# Side-chain swaps in a minibinder for an OmpH family protein

The target is an OmpH family outer membrane protein from *Phaeodactylibacter*, possibly a single domain of it.

Target sequence: MRIRLGTFIAVAIALACAPIDNRQPPGSEDVFAVRDSIRNVLLLRLGEAKQAINRRSEMLERKAYSVGSREAKALRAEAAQLEKYYQQLNARSQVLEQDSILGQWFSQQGALEVELLEVSQALGQPF

Starting binder sequence: SERHRRIEEQMEEIEAAIAAVEARGDPPFADRLENLRLIREFLRIVYAEGPEGTPEDDAQLAEDIEDMRAYVENVRALLAQ

The two are predicted to dock like this:
């Protein structure tokens, strides 16, 4: 039967902290709000992955001080690869933060999924 | 109309992707399920706006639909692993 628009109220609370809705044409605001929601989900996933990279990199740097030179070199090589992933995810975040109205959010999702998969495989942790 | 036909076709693909992701349930797919449901809502809103758009609106929708297909393809590749 009719449903569940109670979930709807929770969404309305999230929208209550969105101060910008009044500059847009009537009728298109719902589409814009949905695009912003997609953007925010992507930014949250990127933030989680960047934080996980930072935690793993810090652990690798500490461990590199306590092992032999051959193993330390391998740990620093792993940290260098993680830094490359971090910069890639950070660049993606900066693009998503800049552009709320151009409609490019959908084009960003495919590349982001590949990038997050690479980080997930490197860390052994899902994103 | 052609606009509505394109949206209906993409809606079917999105609904199938939602169903496939719901069957999994593990955490990496929860965020993807949320995105797929938001894409479904986007398509519902655009469909309700009517069967005709300006040429610029139709071009933007065609780009959006192609990008949605790429996203669904990536999700399906993850499901296959």

Every structure and every effect on binding described here comes from computation rather than experiment.

## Glu34Leu

What happens when leucine replaces Glu34 in the binder's second helix? Predicted binding is much weaker. Glutamate lies against target Val41, a seemingly good partner for leucine, yet the candidate cannot be placed reliably on the target. The original contact does not explain the loss.

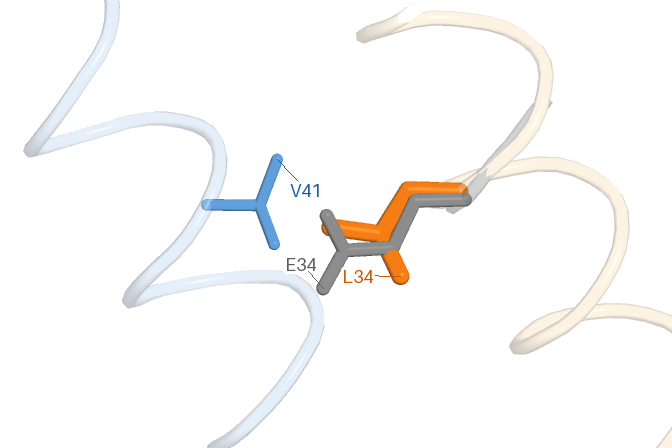
Glu34Leu beside target Val41, with the old side chain gray, the new one orange and the target blue. In every panel, a dashed line is a polar contact in that particular model; the description keeps to bonds found in a majority of the models.

## Pro28Val/Glu34Trp

How does tryptophan fare there, together with valine at loop position 28? The calculation strongly disfavors the pair. Pro28 and Glu34 meet target Pro126 and Val41 respectively, but their replacements yield no dependable complex. Neither swap can be blamed alone.

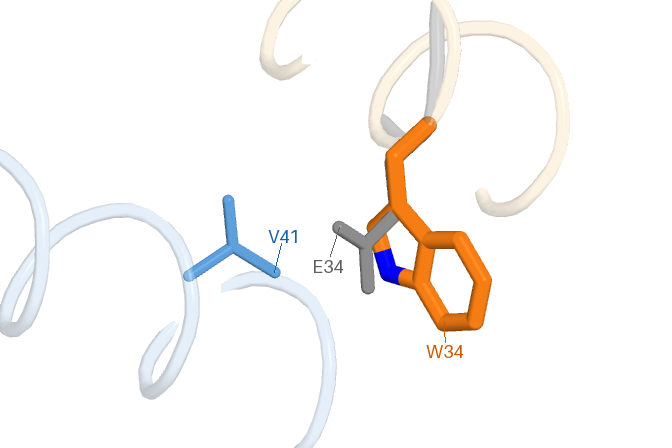
Glu34Trp overlaid on the parent's pose, beside target Val41.

## Phe42Tyr/Asn74Asp

What about a hydroxyl at 42 and a negative charge at 74, in the third helix? The predicted loss is large, and the binding mode uncertain. Phe42 nestles among target Val31, Arg35 and Phe106, while Asn74 touches target Glu113 and hydrogen-bonds to the Gly110 backbone. Burying a hydroxyl or placing an acid near Glu113 could each be costly.

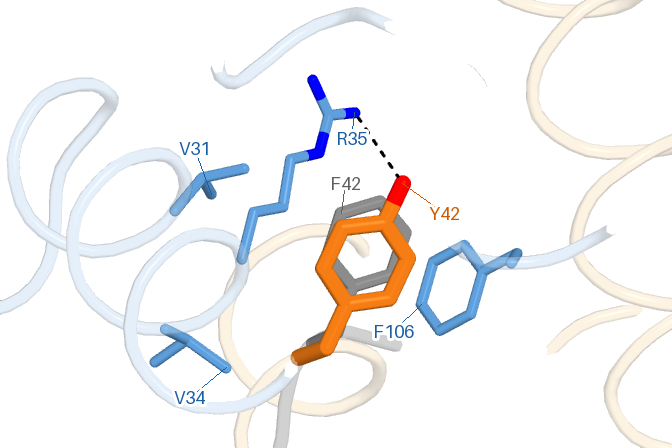
Phe42Tyr among target Val31, Val34, Arg35 and Phe106.

## Asn35Glu

How does glutamate compare with Asn35 in the second helix? Predicted binding is much stronger. Asparagine only grazes target Ile38, Val41, Leu42 and Gln109. Glutamate rests on Val41, forms a salt bridge with target Arg45 and hydrogen-bonds to Gln109. Its reach and charge apparently outweigh the nearby like charge of target Glu113. This candidate becomes the parent sequence.

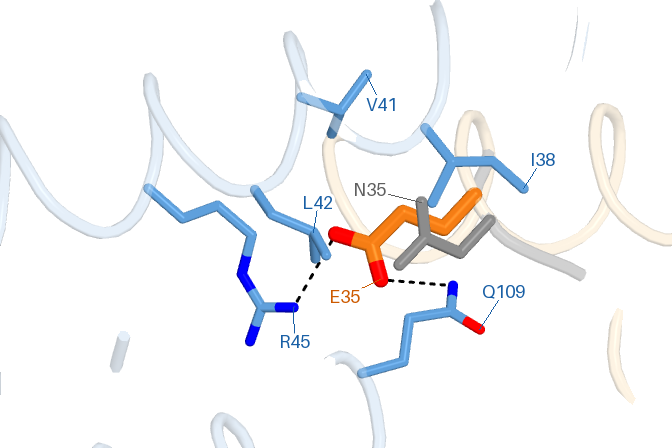
Asn35Glu with target Ile38, Val41, Leu42, Arg45 and Gln109.

## Ile39Gln

One turn along, what does trading isoleucine for glutamine do? It brings a predicted gain and is carried forward. Both side chains contact target Phe106, but glutamine adds a hydrogen bond to target Gln109, the likely source of the benefit.

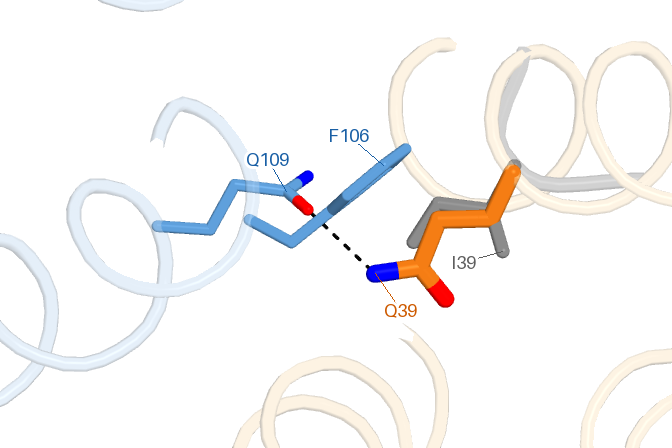
Ile39Gln with target Phe106 and Gln109.

## Gln39Thr

And threonine at the same position? The calculation heavily disfavors it, so Gln39 stays. Threonine still touches target Phe106 but loses the bond to Gln109, probably because it is too short. The binder shifts, and new contacts elsewhere, including Glu35 against target Leu42, do not compensate.

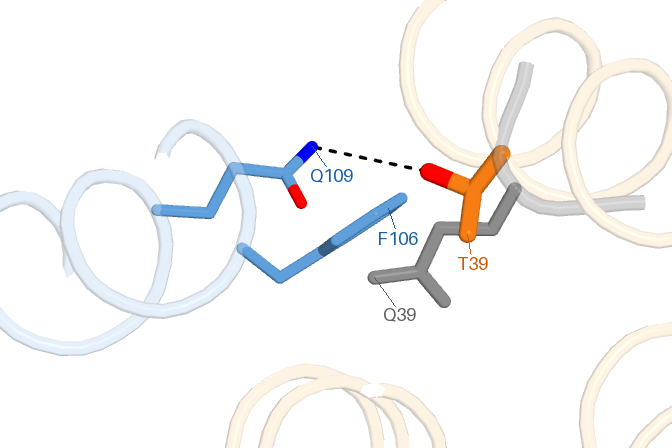
Gln39Thr with target Phe106 and Gln109, the binders superimposed.

## Asp67Leu

What follows from putting leucine at 67 in the third helix? Predicted binding is weaker. Like aspartate, leucine sits against target Phe106 and Ser107, but binder Phe42 loses target Val31 and binder Asn74 loses target Glu113. The bulkier, nonpolar group may disturb how the helices sit.

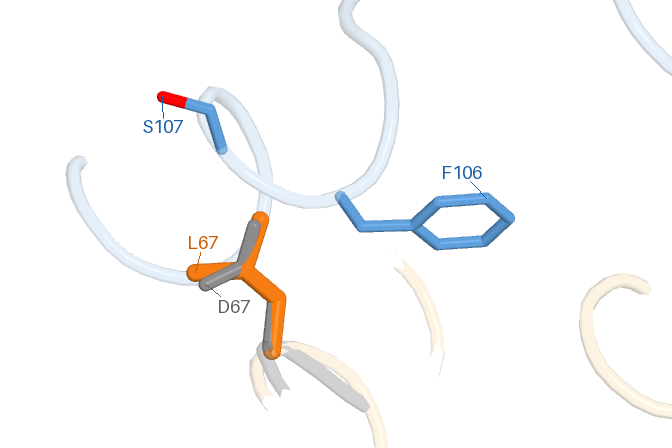
Asp67Leu with target Phe106 and Ser107, the binders superimposed.

## Pro28Ala/Leu38Met

How do alanine in the loop and methionine in the second helix perform together? They produce a large predicted loss, with no trustworthy placement. In the parent sequence, Pro28 meets target Pro126, and Leu38 fits against target Val34, Ser37 and Ile38. Either swap could be responsible.

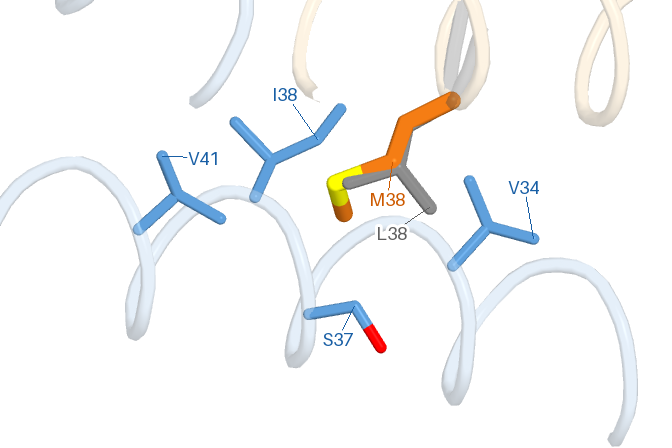
Leu38Met on the parent's pose, near target Val34, Ser37, Ile38 and Val41.

## Pro28Ser

What if Pro28 alone changes, to serine? Predicted binding is far weaker, and no convincing complex emerges. A small polar residue may offer too little surface to replace proline against target Pro126.

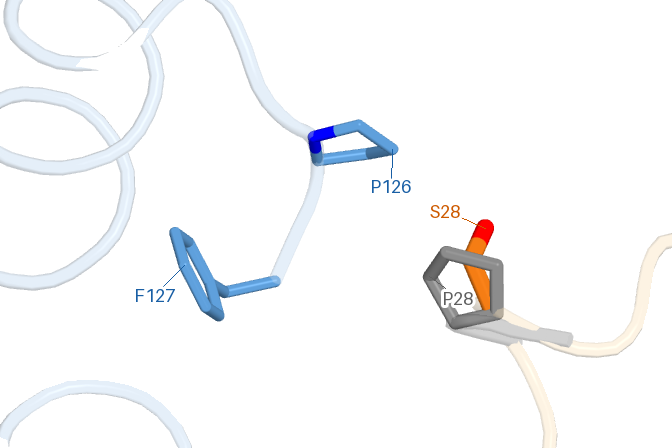
Pro28Ser on the parent's pose, near target Pro126 and Phe127.

## Arg32Thr

What does threonine do in place of the second helix's Arg32? It is strongly disfavored by the calculation, which finds no reliable arrangement. Although close to the positive target Arg45, Arg32 forms a salt bridge with target Glu113 and a hydrogen bond to the Phe127 backbone. Short, neutral threonine presumably supplies neither.

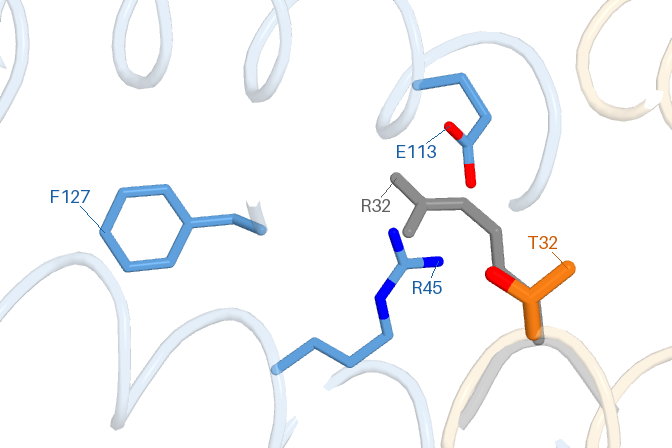
Arg32Thr on the parent's pose, with target Arg45, Glu113 and Phe127.

## Glu49Asp

Does shortening the acid at 49, late in the second helix, matter? Predicted binding is essentially unchanged, and the parent sequence stands. Glutamate only brushes target Gly27, Ser28 and Val31, and aspartate just skims Gly27, suggesting a peripheral position.

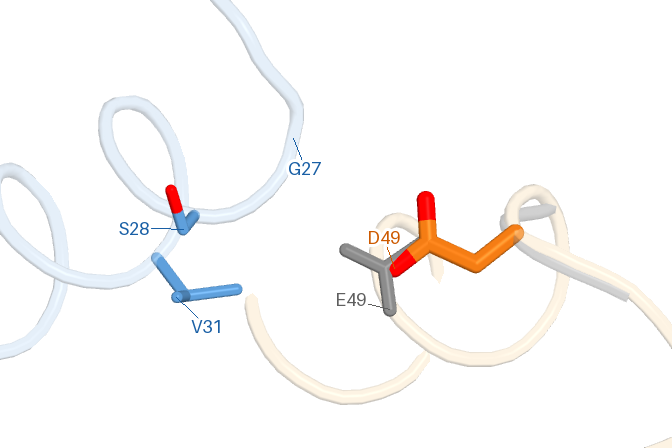
Glu49Asp near target Gly27, Ser28 and Val31.

## Glu34Phe/Gln39Arg

What comes of phenylalanine at 34 with arginine at 39? The result is a large predicted loss. The binder is modelled in a different pose: position 34 leaves target Val41 for Ile13 and Ala16, while position 39 leaves target Phe106 and Gln109 for Ile9. The effects of the swaps cannot be separated.

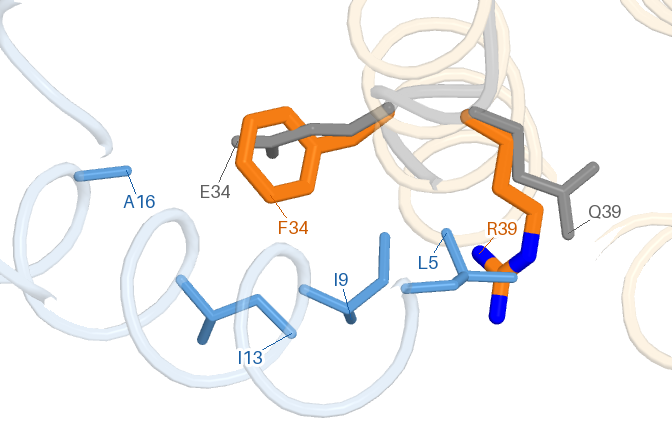
Glu34Phe/Gln39Arg with target Leu5, Ile9, Ile13 and Ala16, the binders superimposed.

## Arg32Asp/Met68Ile

How does a charge reversal at 32 combine with isoleucine at 68 in the third helix? Predicted binding weakens sharply, leaving the pose unresolved. Aspartate might repel target Glu113, arginine's salt-bridge partner, and branched isoleucine might fit target Phe106 less well than methionine does.

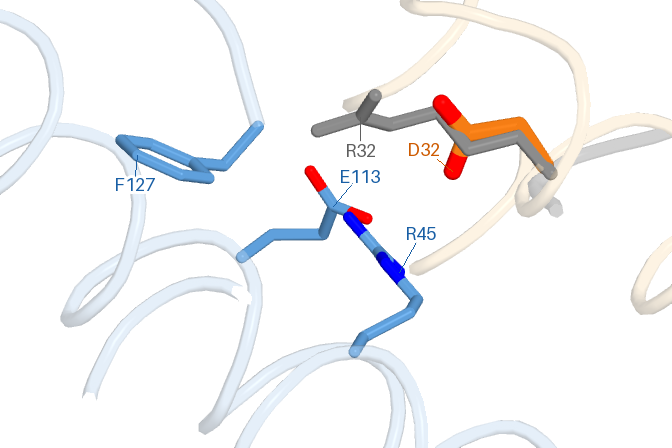
Arg32Asp on the parent's pose, with target Arg45, Glu113 and Phe127.

## Asp67Ala/Tyr71Asn

What is the effect of smaller side chains at 67 and 71? The calculation disfavors this candidate. Tyrosine lies along target Gln109 and Glu113, which asparagine hardly reaches, and position 67 moves from target Phe106 and Ser107 to Gln109. As the binder shifts, it gains some contacts, but its Gln39 and Phe42 both leave Phe106 and Gln39 loses its hydrogen bond, plausibly explaining the decline.

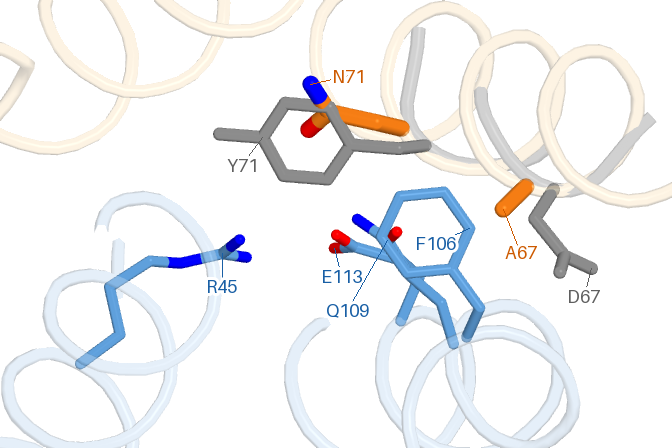
Asp67Ala/Tyr71Asn with target Arg45, Phe106, Gln109 and Glu113, the binders superimposed.

## Glu34Tyr/Asp64Leu

What if the acids at 34 and 64 become tyrosine and leucine? A large predicted loss follows, without a credible bound structure. Asp64, in the third helix, touches target Phe106 and makes a salt bridge with target Arg35 that leucine cannot form. Replacing Glu34 beside target Val41 may also contribute.

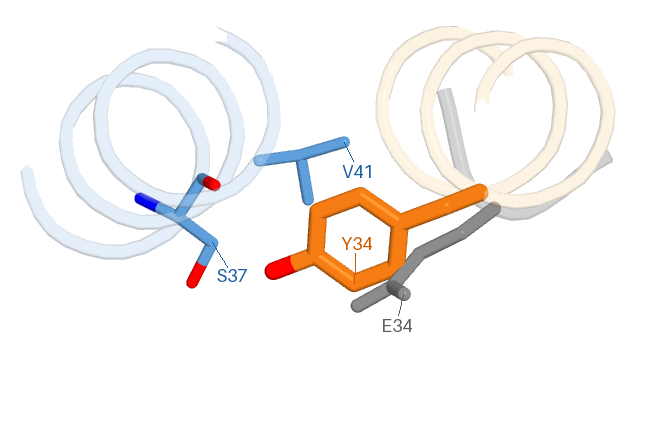
Glu34Tyr on the parent's pose, near target Ser37 and Val41.

## Leu38Phe

How does an aromatic ring compare with Leu38? Predicted binding is much weaker, and the binder's position is in doubt. Leucine fits against Val34, Ser37 and Ile38 on a target helix, where a larger, rigid ring probably lacks room.

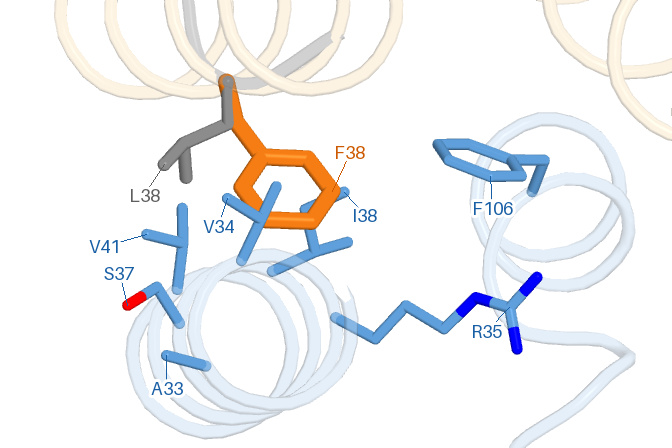
Leu38Phe on the parent's pose, among target residues including Val34, Ser37 and Ile38.

## Pro28Arg/Asn74Ile

What do arginine at 28 and isoleucine at 74 do together? The calculation favors them, and both enter the parent sequence. Arg28 keeps the contact with target Pro126, perhaps through its long carbon chain. Ile74 lies against target Gly110 as well as Glu113, which Asn74 already touched. Binder Arg32 also settles against Glu113, and binder Phe42 against target Arg35. The credit cannot be assigned to either swap alone.

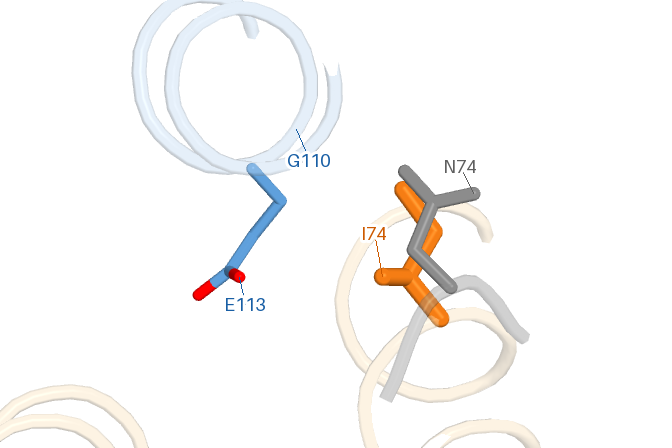
Asn74Ile with target Gly110 and Glu113.

## Asp67Ser

How does serine serve at 67? Predicted binding stays about the same, and Asp67 is retained. Serine preserves the contacts with target Phe106 and Ser107, suggesting that a small polar group suffices without a charge.

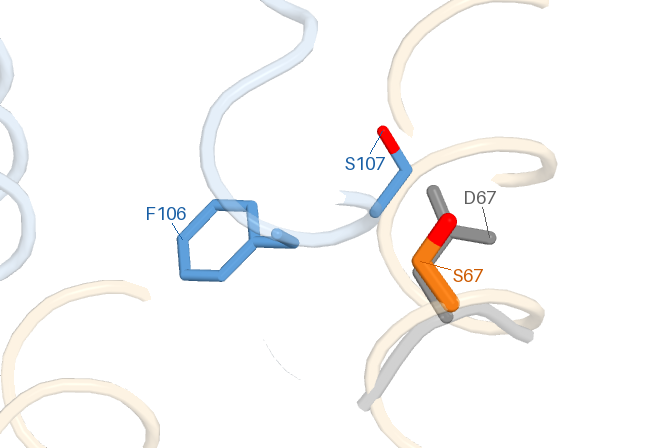
Asp67Ser with target Phe106 and Ser107.

## Glu35Gln/Phe42Ala

What happens with an amide at 35 and alanine at 42? Predicted binding is weaker. Gln35 still touches target Val41, Leu42 and Gln109 but lacks the Arg45 salt bridge and the Gln109 hydrogen bond. Ala42 keeps target Phe106 while losing Val31 and Arg35. Either change could outweigh a new hydrogen bond from binder Tyr71 to target Glu113.

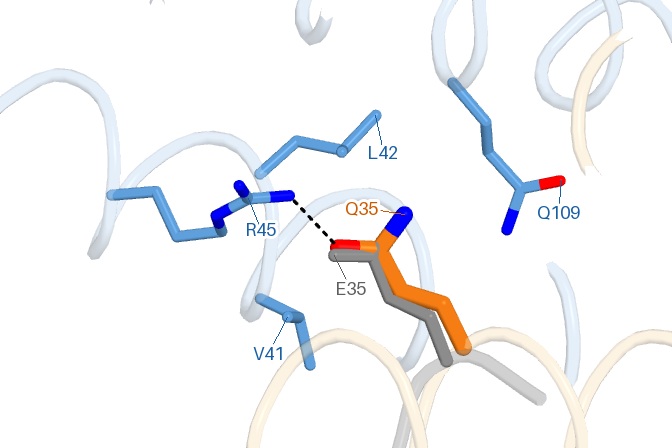
Glu35Gln with target Val41, Leu42, Arg45 and Gln109.

## What the predictions favor

The best candidate carries Pro28Arg/Asn35Glu/Ile39Gln/Asn74Ile. Its interface is modelled with confidence, and its predicted binding is much stronger than that of the starting binder.

Final sequence: SERHRRIEEQMEEIEAAIAAVEARGDPRFADRLEELRLQREFLRIVYAEGPEGTPEDDAQLAEDIEDMRAYVEIVRALLAQ

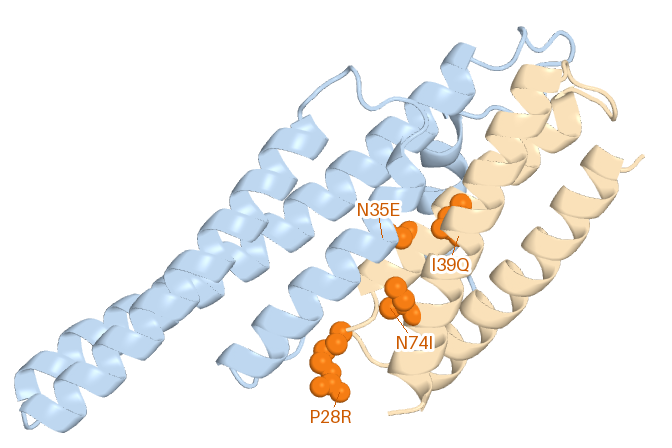
The final complex, with the target pale blue, the binder pale orange and the side chains that differ from the start as orange spheres.

The predictions favor long polar side chains on the binder's second helix: Glu35 for target Arg45 and Gln109, Gln39 for target Gln109, and Arg32 for target Glu113 and the Phe127 backbone. Single swaps support each of these, as well as leucine over phenylalanine at 38 and glutamate over leucine at 34.

Paired swaps give less direct support for aromatic Phe42 and Tyr71, for Met68 against target Phe106, and for acidic Asp64 opposite target Arg35. Binder Arg28 and Ile74 are favored as a pair. Position 67 accepts aspartate or serine, and position 49 accepts either acid.

The calculation argues against serine at binder position 28, threonine at 32 or 39, large hydrophobic groups at 34 and leucine at 67. Added hydrophobicity is no general remedy here: the clearest predicted gains come from reaching the target's polar partners while keeping the nonpolar contacts around them.